Mutating a minibinder against a Planctomycetota dehydratase

The target is a dehydratase from Planctomycetota.

Target sequence: MTGPLHFEDLNVGDRWVSLGRTITETDIVNFAGMTGDFDPLHVDHEYAKQTPFGKPIAHGLLGLSLVAGLASQNPCIRTIAFLRIDGWEFHKPIYVGDTVYAETEVTAKEARGNRSGKVTWRRRLVDAAGHVLQSGTFETLVAVARAARKPADPVQSAEAAAYPAASTPMADRRIA

Starting binder sequence: MLTEQEKKQLEFDKELQKFYEEFKEKYGDLTVPELTEEQYEGFEKRLQKMKELAYKLGVPNPFF

Modelled complex:
Amino acid sequence: MTGPLHFEDLNVGDRWVSLGRTITETDIVNFAGMTGDFDPLHVDHEYAKQTPFGKPIAHGLLGLSLVAGLASQNPCIRTIAFLRIDGWEFHKPIYVGDTVYAETEVTAKEARGNRSGKVTWRRRLVDAAGHVLQSGTFETLVAVARAARKPADPVQSAEAAAYPAASTPMADRRIA
Amino acid sequence: MLTEQEKKQLEFDKELQKFYEEFKEKYGDLTVPELTEEQYEGFEKRLQKMKELAYKLGVPNPFF
């Protein structure tokens, strides 16, 4: 298993898909408790039953938070700072029982000196059927490797390839 | 006498109730997951207008 990727390891066009996360009512209730957002659309089954949604939906920001969390595990990036979320759109609701995935693509990178660089990521939250639930742009500051002469470890993919590849047919475990 | 914020909230609440009623009139007992893609596209446009109204009035967006 190689360590986290640094700024120079990233190329525009690199893409990843996270492992799945199935949304539970506990997730929604915990998010409501953490944020104070107890709008009945999220927590009141009798209220939600009477709305077009039919049952409680997750907070939009819970979905956005999951993108950040899921994307942090694949790829694992040496992130210094979370700079910006831009153009984030909420397309479809998230229900209890939905399994979601974070898609990540590098769309730009810009060196910010000899220790770090800014990386722009296009990100999407998608469901098991391929519907895009949320989408937009993240910007992060990513560390440059201090041991710049150390090459990437040769093929440290056995564990990662064994787990995700067994569940999806992917050259790099990308959606397409 | 209602404050200006209370008037804005009441305006939004009235439009939200109308939005829910119009959905039921158009789709009956269907819920969002049961809509066809074409039906969902129409619903999504109306939902977006409700989000924009909340922003315009300065009231909480319940769909957030």

All structures and binding effects described here are computed predictions, and none has been measured.

The first candidate puts lysine in place of the binder's Leu30 and leucine in place of Pro33, and it is predicted to bind better. Neither side chain at loop position 30 keeps contact with the target. Leu33 rests against the target's Tyr95, as proline did, while binder Val32 loses contact with target Pro93. Leucine may suit that aromatic ring or free the loop, but the two effects cannot be separated. Both mutations carry forward.

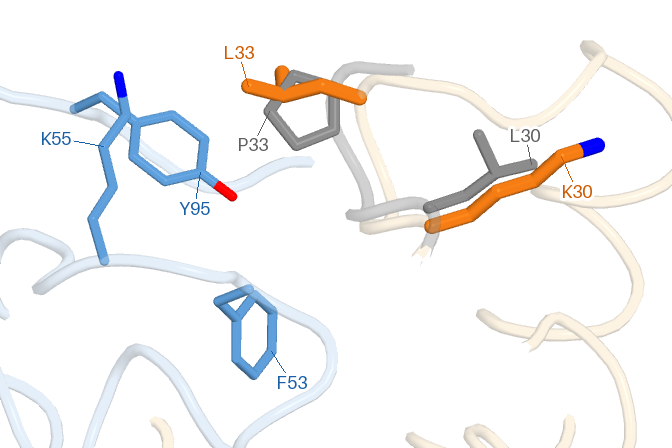
Lys30 and Leu33 with target Phe53, Lys55 and Tyr95, showing old side chains in gray, new ones in orange and target residues in blue. Each close-up shows one of several predicted models, with close polar atoms joined by dashes; some don't hold up in repeat predictions, and the text doesn't count them.

Histidine in place of Tyr40, in the binder's second helix, is expected to hurt badly. Tyrosine hydrogen-bonds to the backbone of the target's His91 and lies against its Lys92, whereas histidine only grazes Lys92. The shorter ring probably cannot reach the backbone, and tyrosine stays.

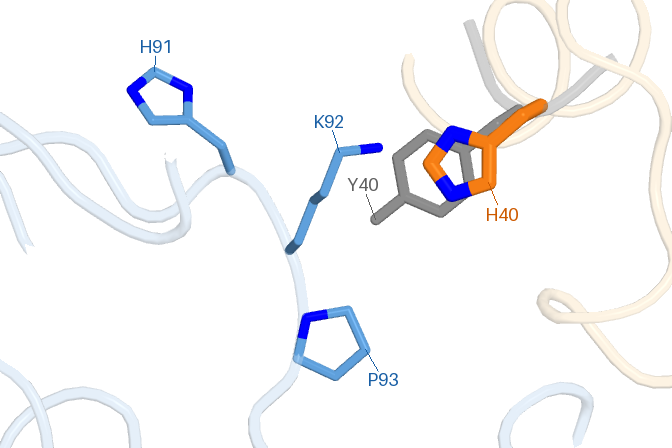
Histidine in place of Tyr40, beside target His91, Lys92 and Pro93.

With glutamine in place of Tyr40, the binder is predicted to bind worse. Again the His91 bond and most contact with target Lys92 disappear. Binder Glu44 gains a salt bridge to Lys92, but Thr31 and Val32 lose their contacts with target Gly54 and Phe53, respectively. A polar tip alone seems no substitute for tyrosine's reach and flat ring.

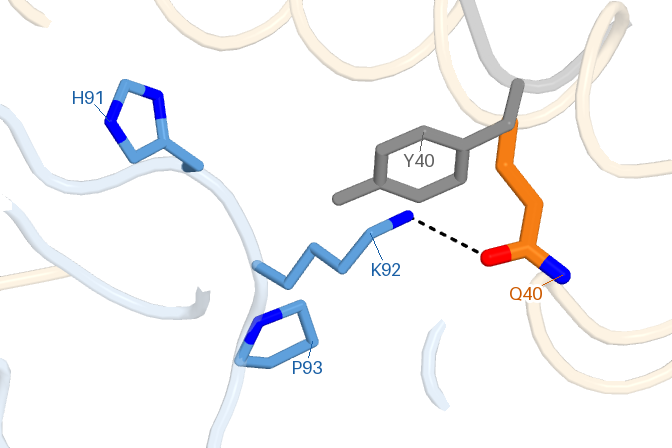
Glutamine in place of Tyr40, near target His91, Lys92 and Pro93.

Next come aspartate in place of Glu34 and lysine in place of Glu44, which together are expected to help. Loop position 34 has no lasting target contact either way, and position 44, in the second helix, only brushes the target's Phe90 and His91 before and after. The contacts do not explain the gain, but this becomes the best design so far.

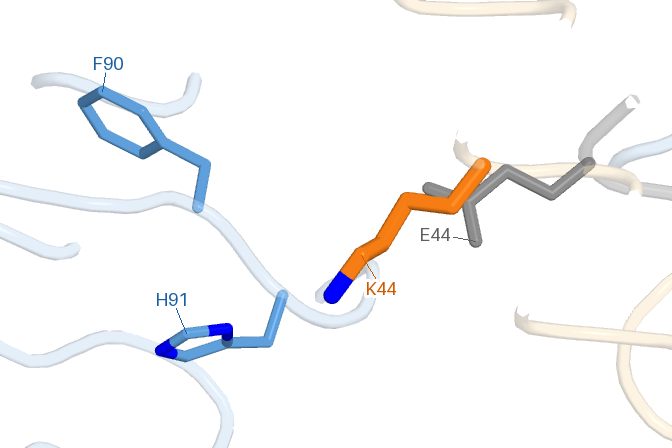
Lysine in place of Glu44, with target Phe90 and His91.

Tyrosine in place of Phe64, the binder's C-terminal residue, leaves predicted binding about the same. In the best design so far, Phe64 makes a backbone hydrogen bond with the target's His42 and sits against its Leu61. Tyrosine instead lightly touches target Asp37, His42, His59 and Gly60. Giving up phenylalanine's contacts costs so little that they may not be worth much. The mutation is not kept.

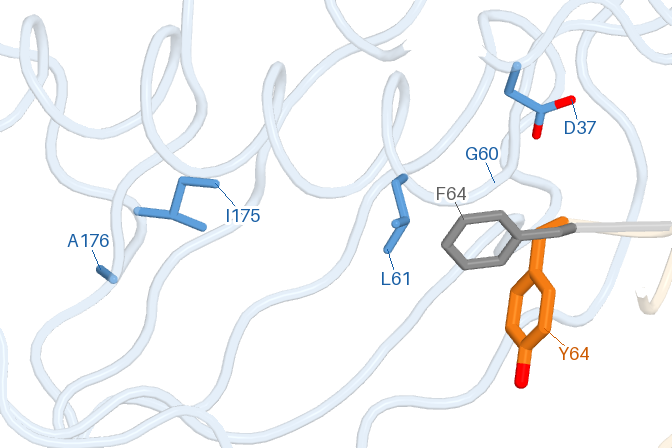
Tyrosine in place of Phe64, among target Asp37, Gly60, Leu61, Ile175 and Ala176.

Proline in place of Lys44, with aspartate in place of Tyr55, also makes no clear difference to predicted binding. Both sit in the second helix, where Pro44 skims target Phe90 and His91 as lysine did, and position 55 stays out of contact. Binder Leu47 gains packing on target Phe53 and Pro62 gains a backbone hydrogen bond with target His42, while Tyr20 loses its bond to target Tyr47. These shifts may cancel, and neither mutation is retained.

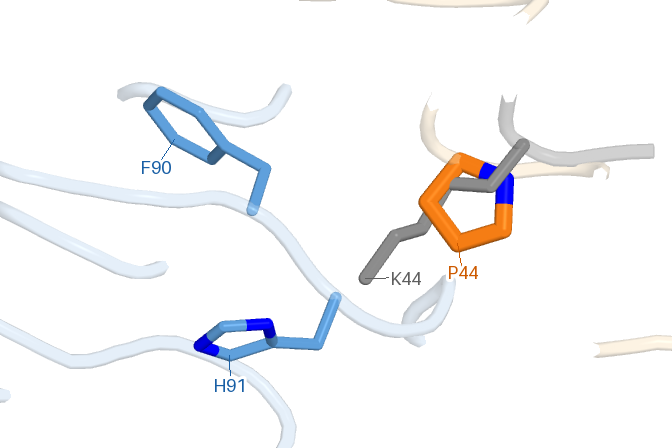
Proline in place of Lys44, next to target Phe90 and His91.

A candidate with aspartate in place of Tyr40 and phenylalanine in place of Pro62 is predicted to bind far worse. Asp40 forms a salt bridge with the target's Lys92 but gives up the His91 backbone bond. In the binder's tail, Phe62 presses on target Asp39, which proline only grazed, and Phe63 loses target Leu41. Either mutation could be responsible, though the loss fits the earlier replacements of Tyr40.

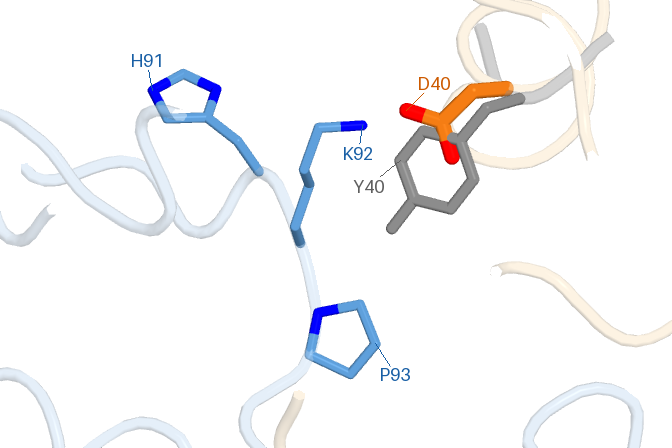
Aspartate in place of Tyr40, with target His91, Lys92 and Pro93.

Tyrosine in place of Leu33 and phenylalanine in place of Asn61 are expected to hurt severely. Leu33 was nestled against the target's Tyr95, while Asn61, in the tail, had no stable contact. The candidate cannot be placed on the target with confidence, so its new contacts are unknown. Crowding by either ring is possible, but only a guess.

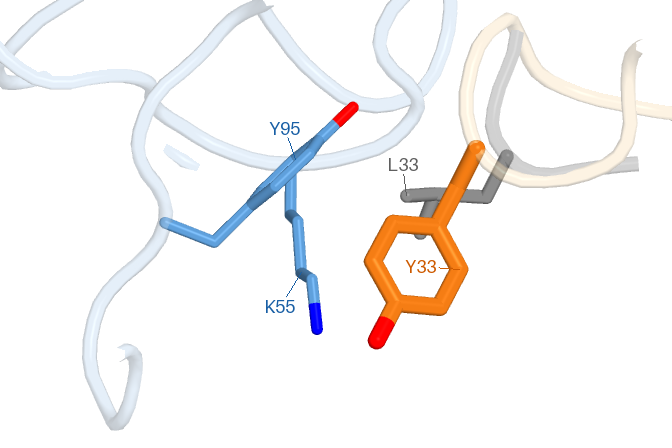
Tyrosine in place of Leu33, shown with target Lys55 and Tyr95.

Lysine in place of Leu47, in the binder's second helix, is expected to hurt. Both side chains make only glancing contact with the target's Phe53, so the contacts say little. Leucine may support the binder's own core, or a charge may be unwelcome beside this hydrophobic patch. Leu47 stays.

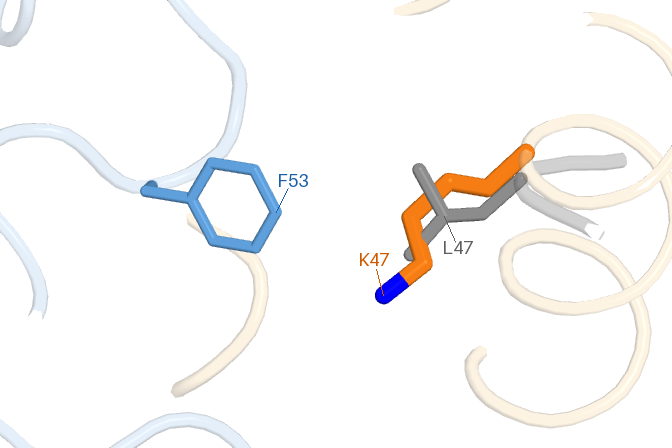
Lysine in place of Leu47, beside target Phe53.

With aspartate in place of Phe64, the binder is predicted to bind better. Phenylalanine's bond with target His42 and its packing on Leu61 give way to backbone-to-backbone hydrogen bonds with target Gly60 and Leu61, plus contact with Phe90. Binder Pro62 now makes a backbone bond with His42. A small acidic residue plausibly lets the chain end settle against the target's helix backbone better than either aromatic ring does. This is now the best design so far.

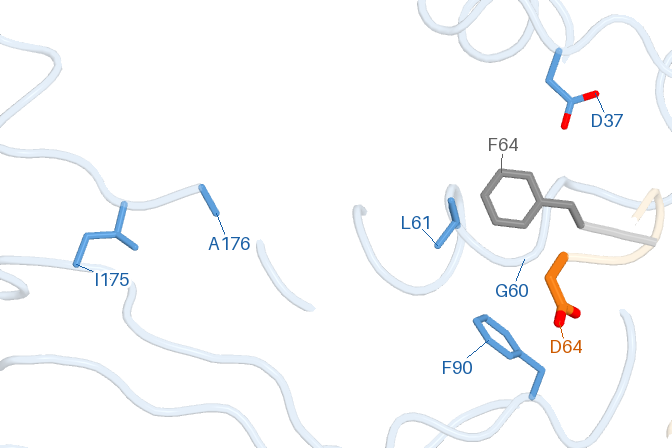
Aspartate in place of Phe64, among target Asp37, Gly60, Leu61, Phe90, Ile175 and Ala176.

Putting tyrosine in place of Leu16 and leucine in place of Glu37 makes predicted binding far worse. In the first helix, Tyr16 brushes target Leu41, Tyr47 and Thr51, where leucine brushed only Tyr47. In the second, Leu37 loses glutamate's faint contact with target Lys92. Binder Phe19, Tyr20 and Leu47 gain packing on target Pro52, Gln50 and Phe53, respectively. The contacts do not account for so large a drop, and they show that extra packing need not improve a prediction.

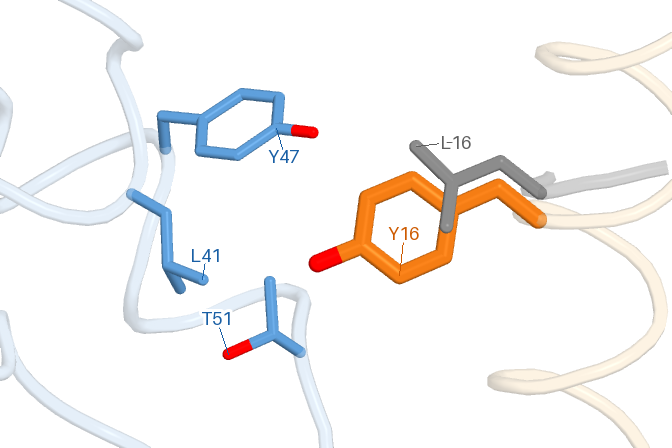
Tyrosine in place of Leu16, with target Leu41, Tyr47 and Thr51.

Glycine in place of both Tyr40 and Pro62 is expected to hurt a great deal. Gly40 has no side chain to reach the target's His91 or Lys92, and it may also weaken the helix. Gly62 keeps the backbone bond with target His42. Losing tyrosine is the likelier cause, although a floppier tail could contribute.

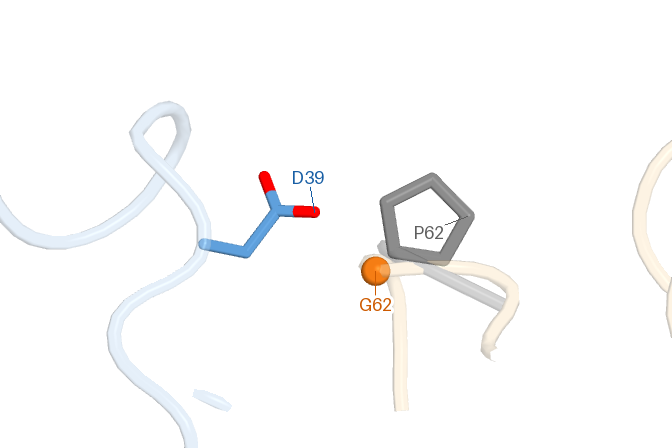
Glycine in place of Pro62, near target Asp39.

The candidate with isoleucine in place of Leu47 and asparagine in place of Asp64 is predicted to bind worse. Ile47 grazes target Phe53 just as leucine does. Asn64 keeps the backbone bond with target Gly60 and gains one with His42, but loses Leu61 and Phe90. Binder Pro62 loses its His42 bond, and Lys44 loses a hydrogen bond to target His91 that the best design so far has. Aspartate's charge may matter, but isoleucine could share the blame.

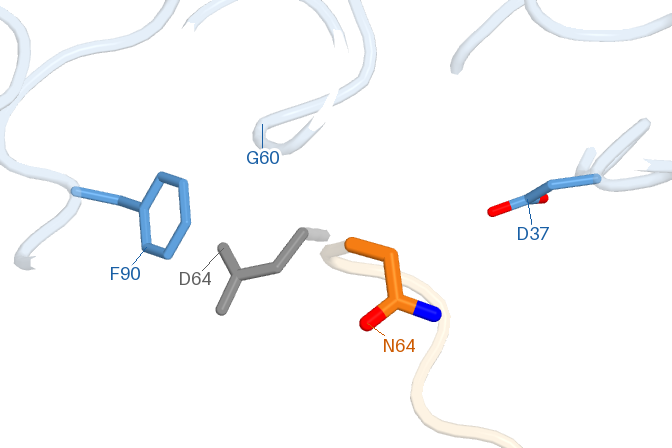
Asparagine in place of Asp64, with target Asp37, Gly60 and Phe90.

Leucine in place of Phe23, combined with histidine in place of Leu33, is expected to hurt sharply. Phe23, in the first helix, was lying against the target's Pro52, and Leu33 against its Tyr95. No reliable binding position emerges for this candidate. Aromatic rings stack well on proline, so the loss may come from that pairing, from a more polar residue at 33, or from both.

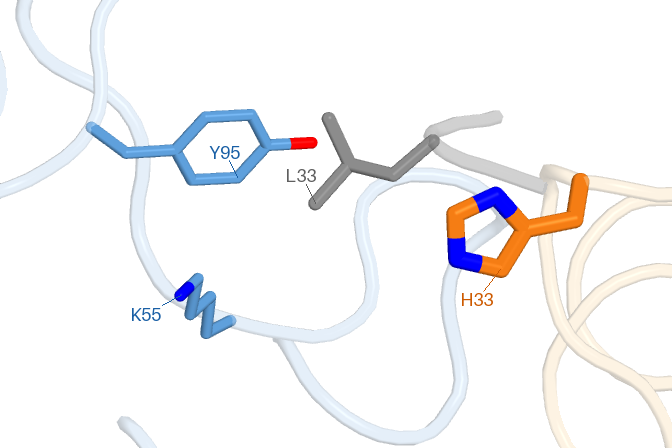
Histidine in place of Leu33, overlaid on the earlier design's pose with target Lys55 and Tyr95.

With lysine in place of Val32 and glutamate in place of Leu33, the binder is predicted to bind much worse. Val32 was pairing its backbone with that of the target's Pro52 and tucking against Pro52 and Phe53, while Leu33 covered Tyr95. The new arrangement is too uncertain to read. Charged side chains are probably a poor match for these largely nonpolar surfaces.

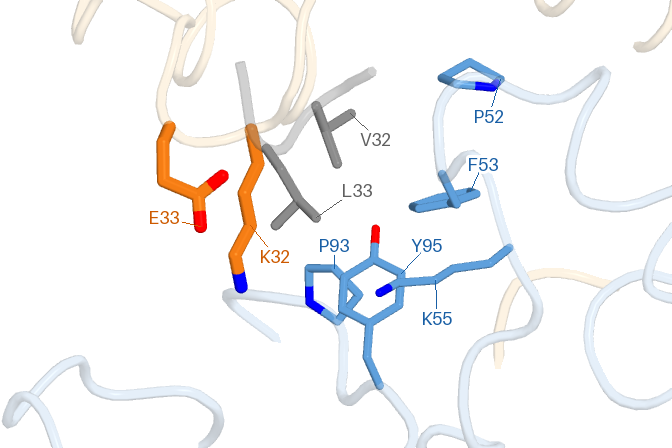
Lys32 and Glu33, overlaid on the earlier design's pose with target Pro52, Phe53, Lys55, Pro93 and Tyr95.

Lysine in place of Tyr20 and phenylalanine in place of Pro62 likewise give far worse predicted binding. Tyr20, in the first helix, was covering the target's Thr51 and Pro52, and Pro62 supplied the backbone bond with its His42. This complex cannot be modelled confidently either. Removing another ring from Pro52 could be costly, but Phe62 also appeared in an earlier poor candidate, so the cause stays open.

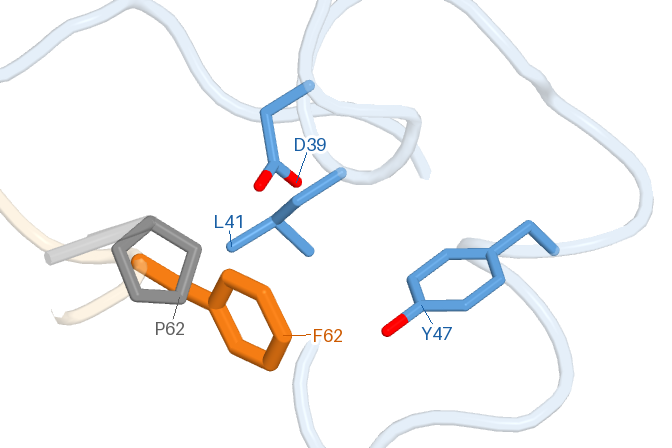
Phenylalanine in place of Pro62, with target Asp39, Leu41 and Tyr47.

Proline in place of Leu33 and phenylalanine in place of Asp64 restore both starting residues, and this is expected to hurt greatly. Pro33 still contacts the target's Tyr95. Phe64 bonds to the Gly60 backbone and leans on Leu61, but loses the Leu61 backbone bond and the Phe90 contact. The bonds from binder Lys44 to target His91 and from Pro62 to His42 also vanish. This agrees with the predicted benefit of Asp64 alone, while leaving Leu33's share uncertain.

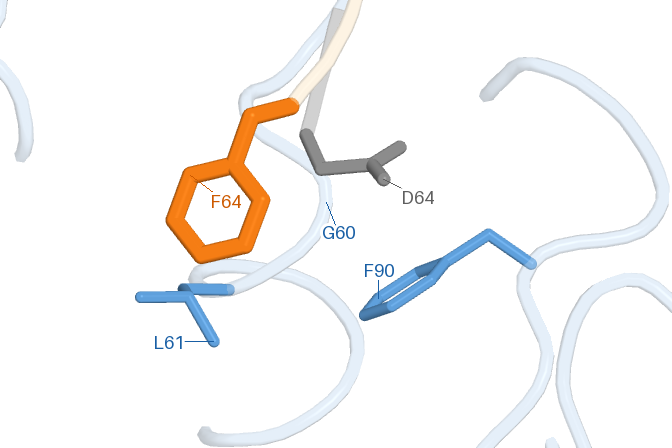
Phenylalanine in place of Asp64, beside target Gly60, Leu61 and Phe90.

The best design overall is the one that introduced Asp64, and it also carries Lys30, Leu33, Asp34 and Lys44. It is predicted to bind far better than the starting binder, with a confidently modelled interface.

Final binder sequence: MLTEQEKKQLEFDKELQKFYEEFKEKYGDKTVLDLTEEQYEGFKKRLQKMKELAYKLGVPNPFD

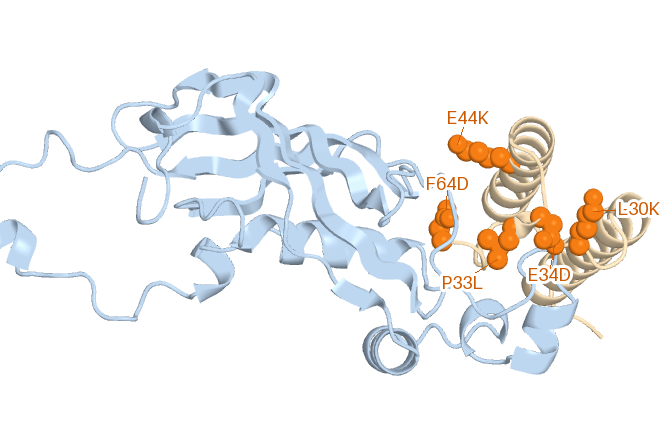
The final complex, with the target pale blue, the binder pale orange and side chains that differ from the start as orange spheres.

For this target, the predictions favor a nonpolar cradle around its Pro52 and Phe53, formed by the binder's Tyr20, Phe23, Val32 and Phe43, with Val32 adding a backbone hydrogen bond. Nearby, they favor leucine at binder position 33 against target Tyr95, although the evidence for this region comes from paired mutations and modelled contacts.

The clearest preferences are tyrosine at binder position 40, long enough to reach the target's His91 backbone while lying along Lys92, and aspartate at 64, whose backbone meets target Gly60 and Leu61. In the favored tail, Pro62 bonds to target His42 and Phe63 covers target Leu41 and Phe53. Binder Lys44 hydrogen-bonds to target His91, but its own contribution is unclear.

The predictions argue against replacing Tyr40, even in exchange for a salt bridge, against lysine at binder position 47, and against an aromatic residue at 64. More tentatively, they disfavor charges at 32 and 33, removing the rings at 20 and 23, and adding bulky rings at 16, 33, 61 or 62.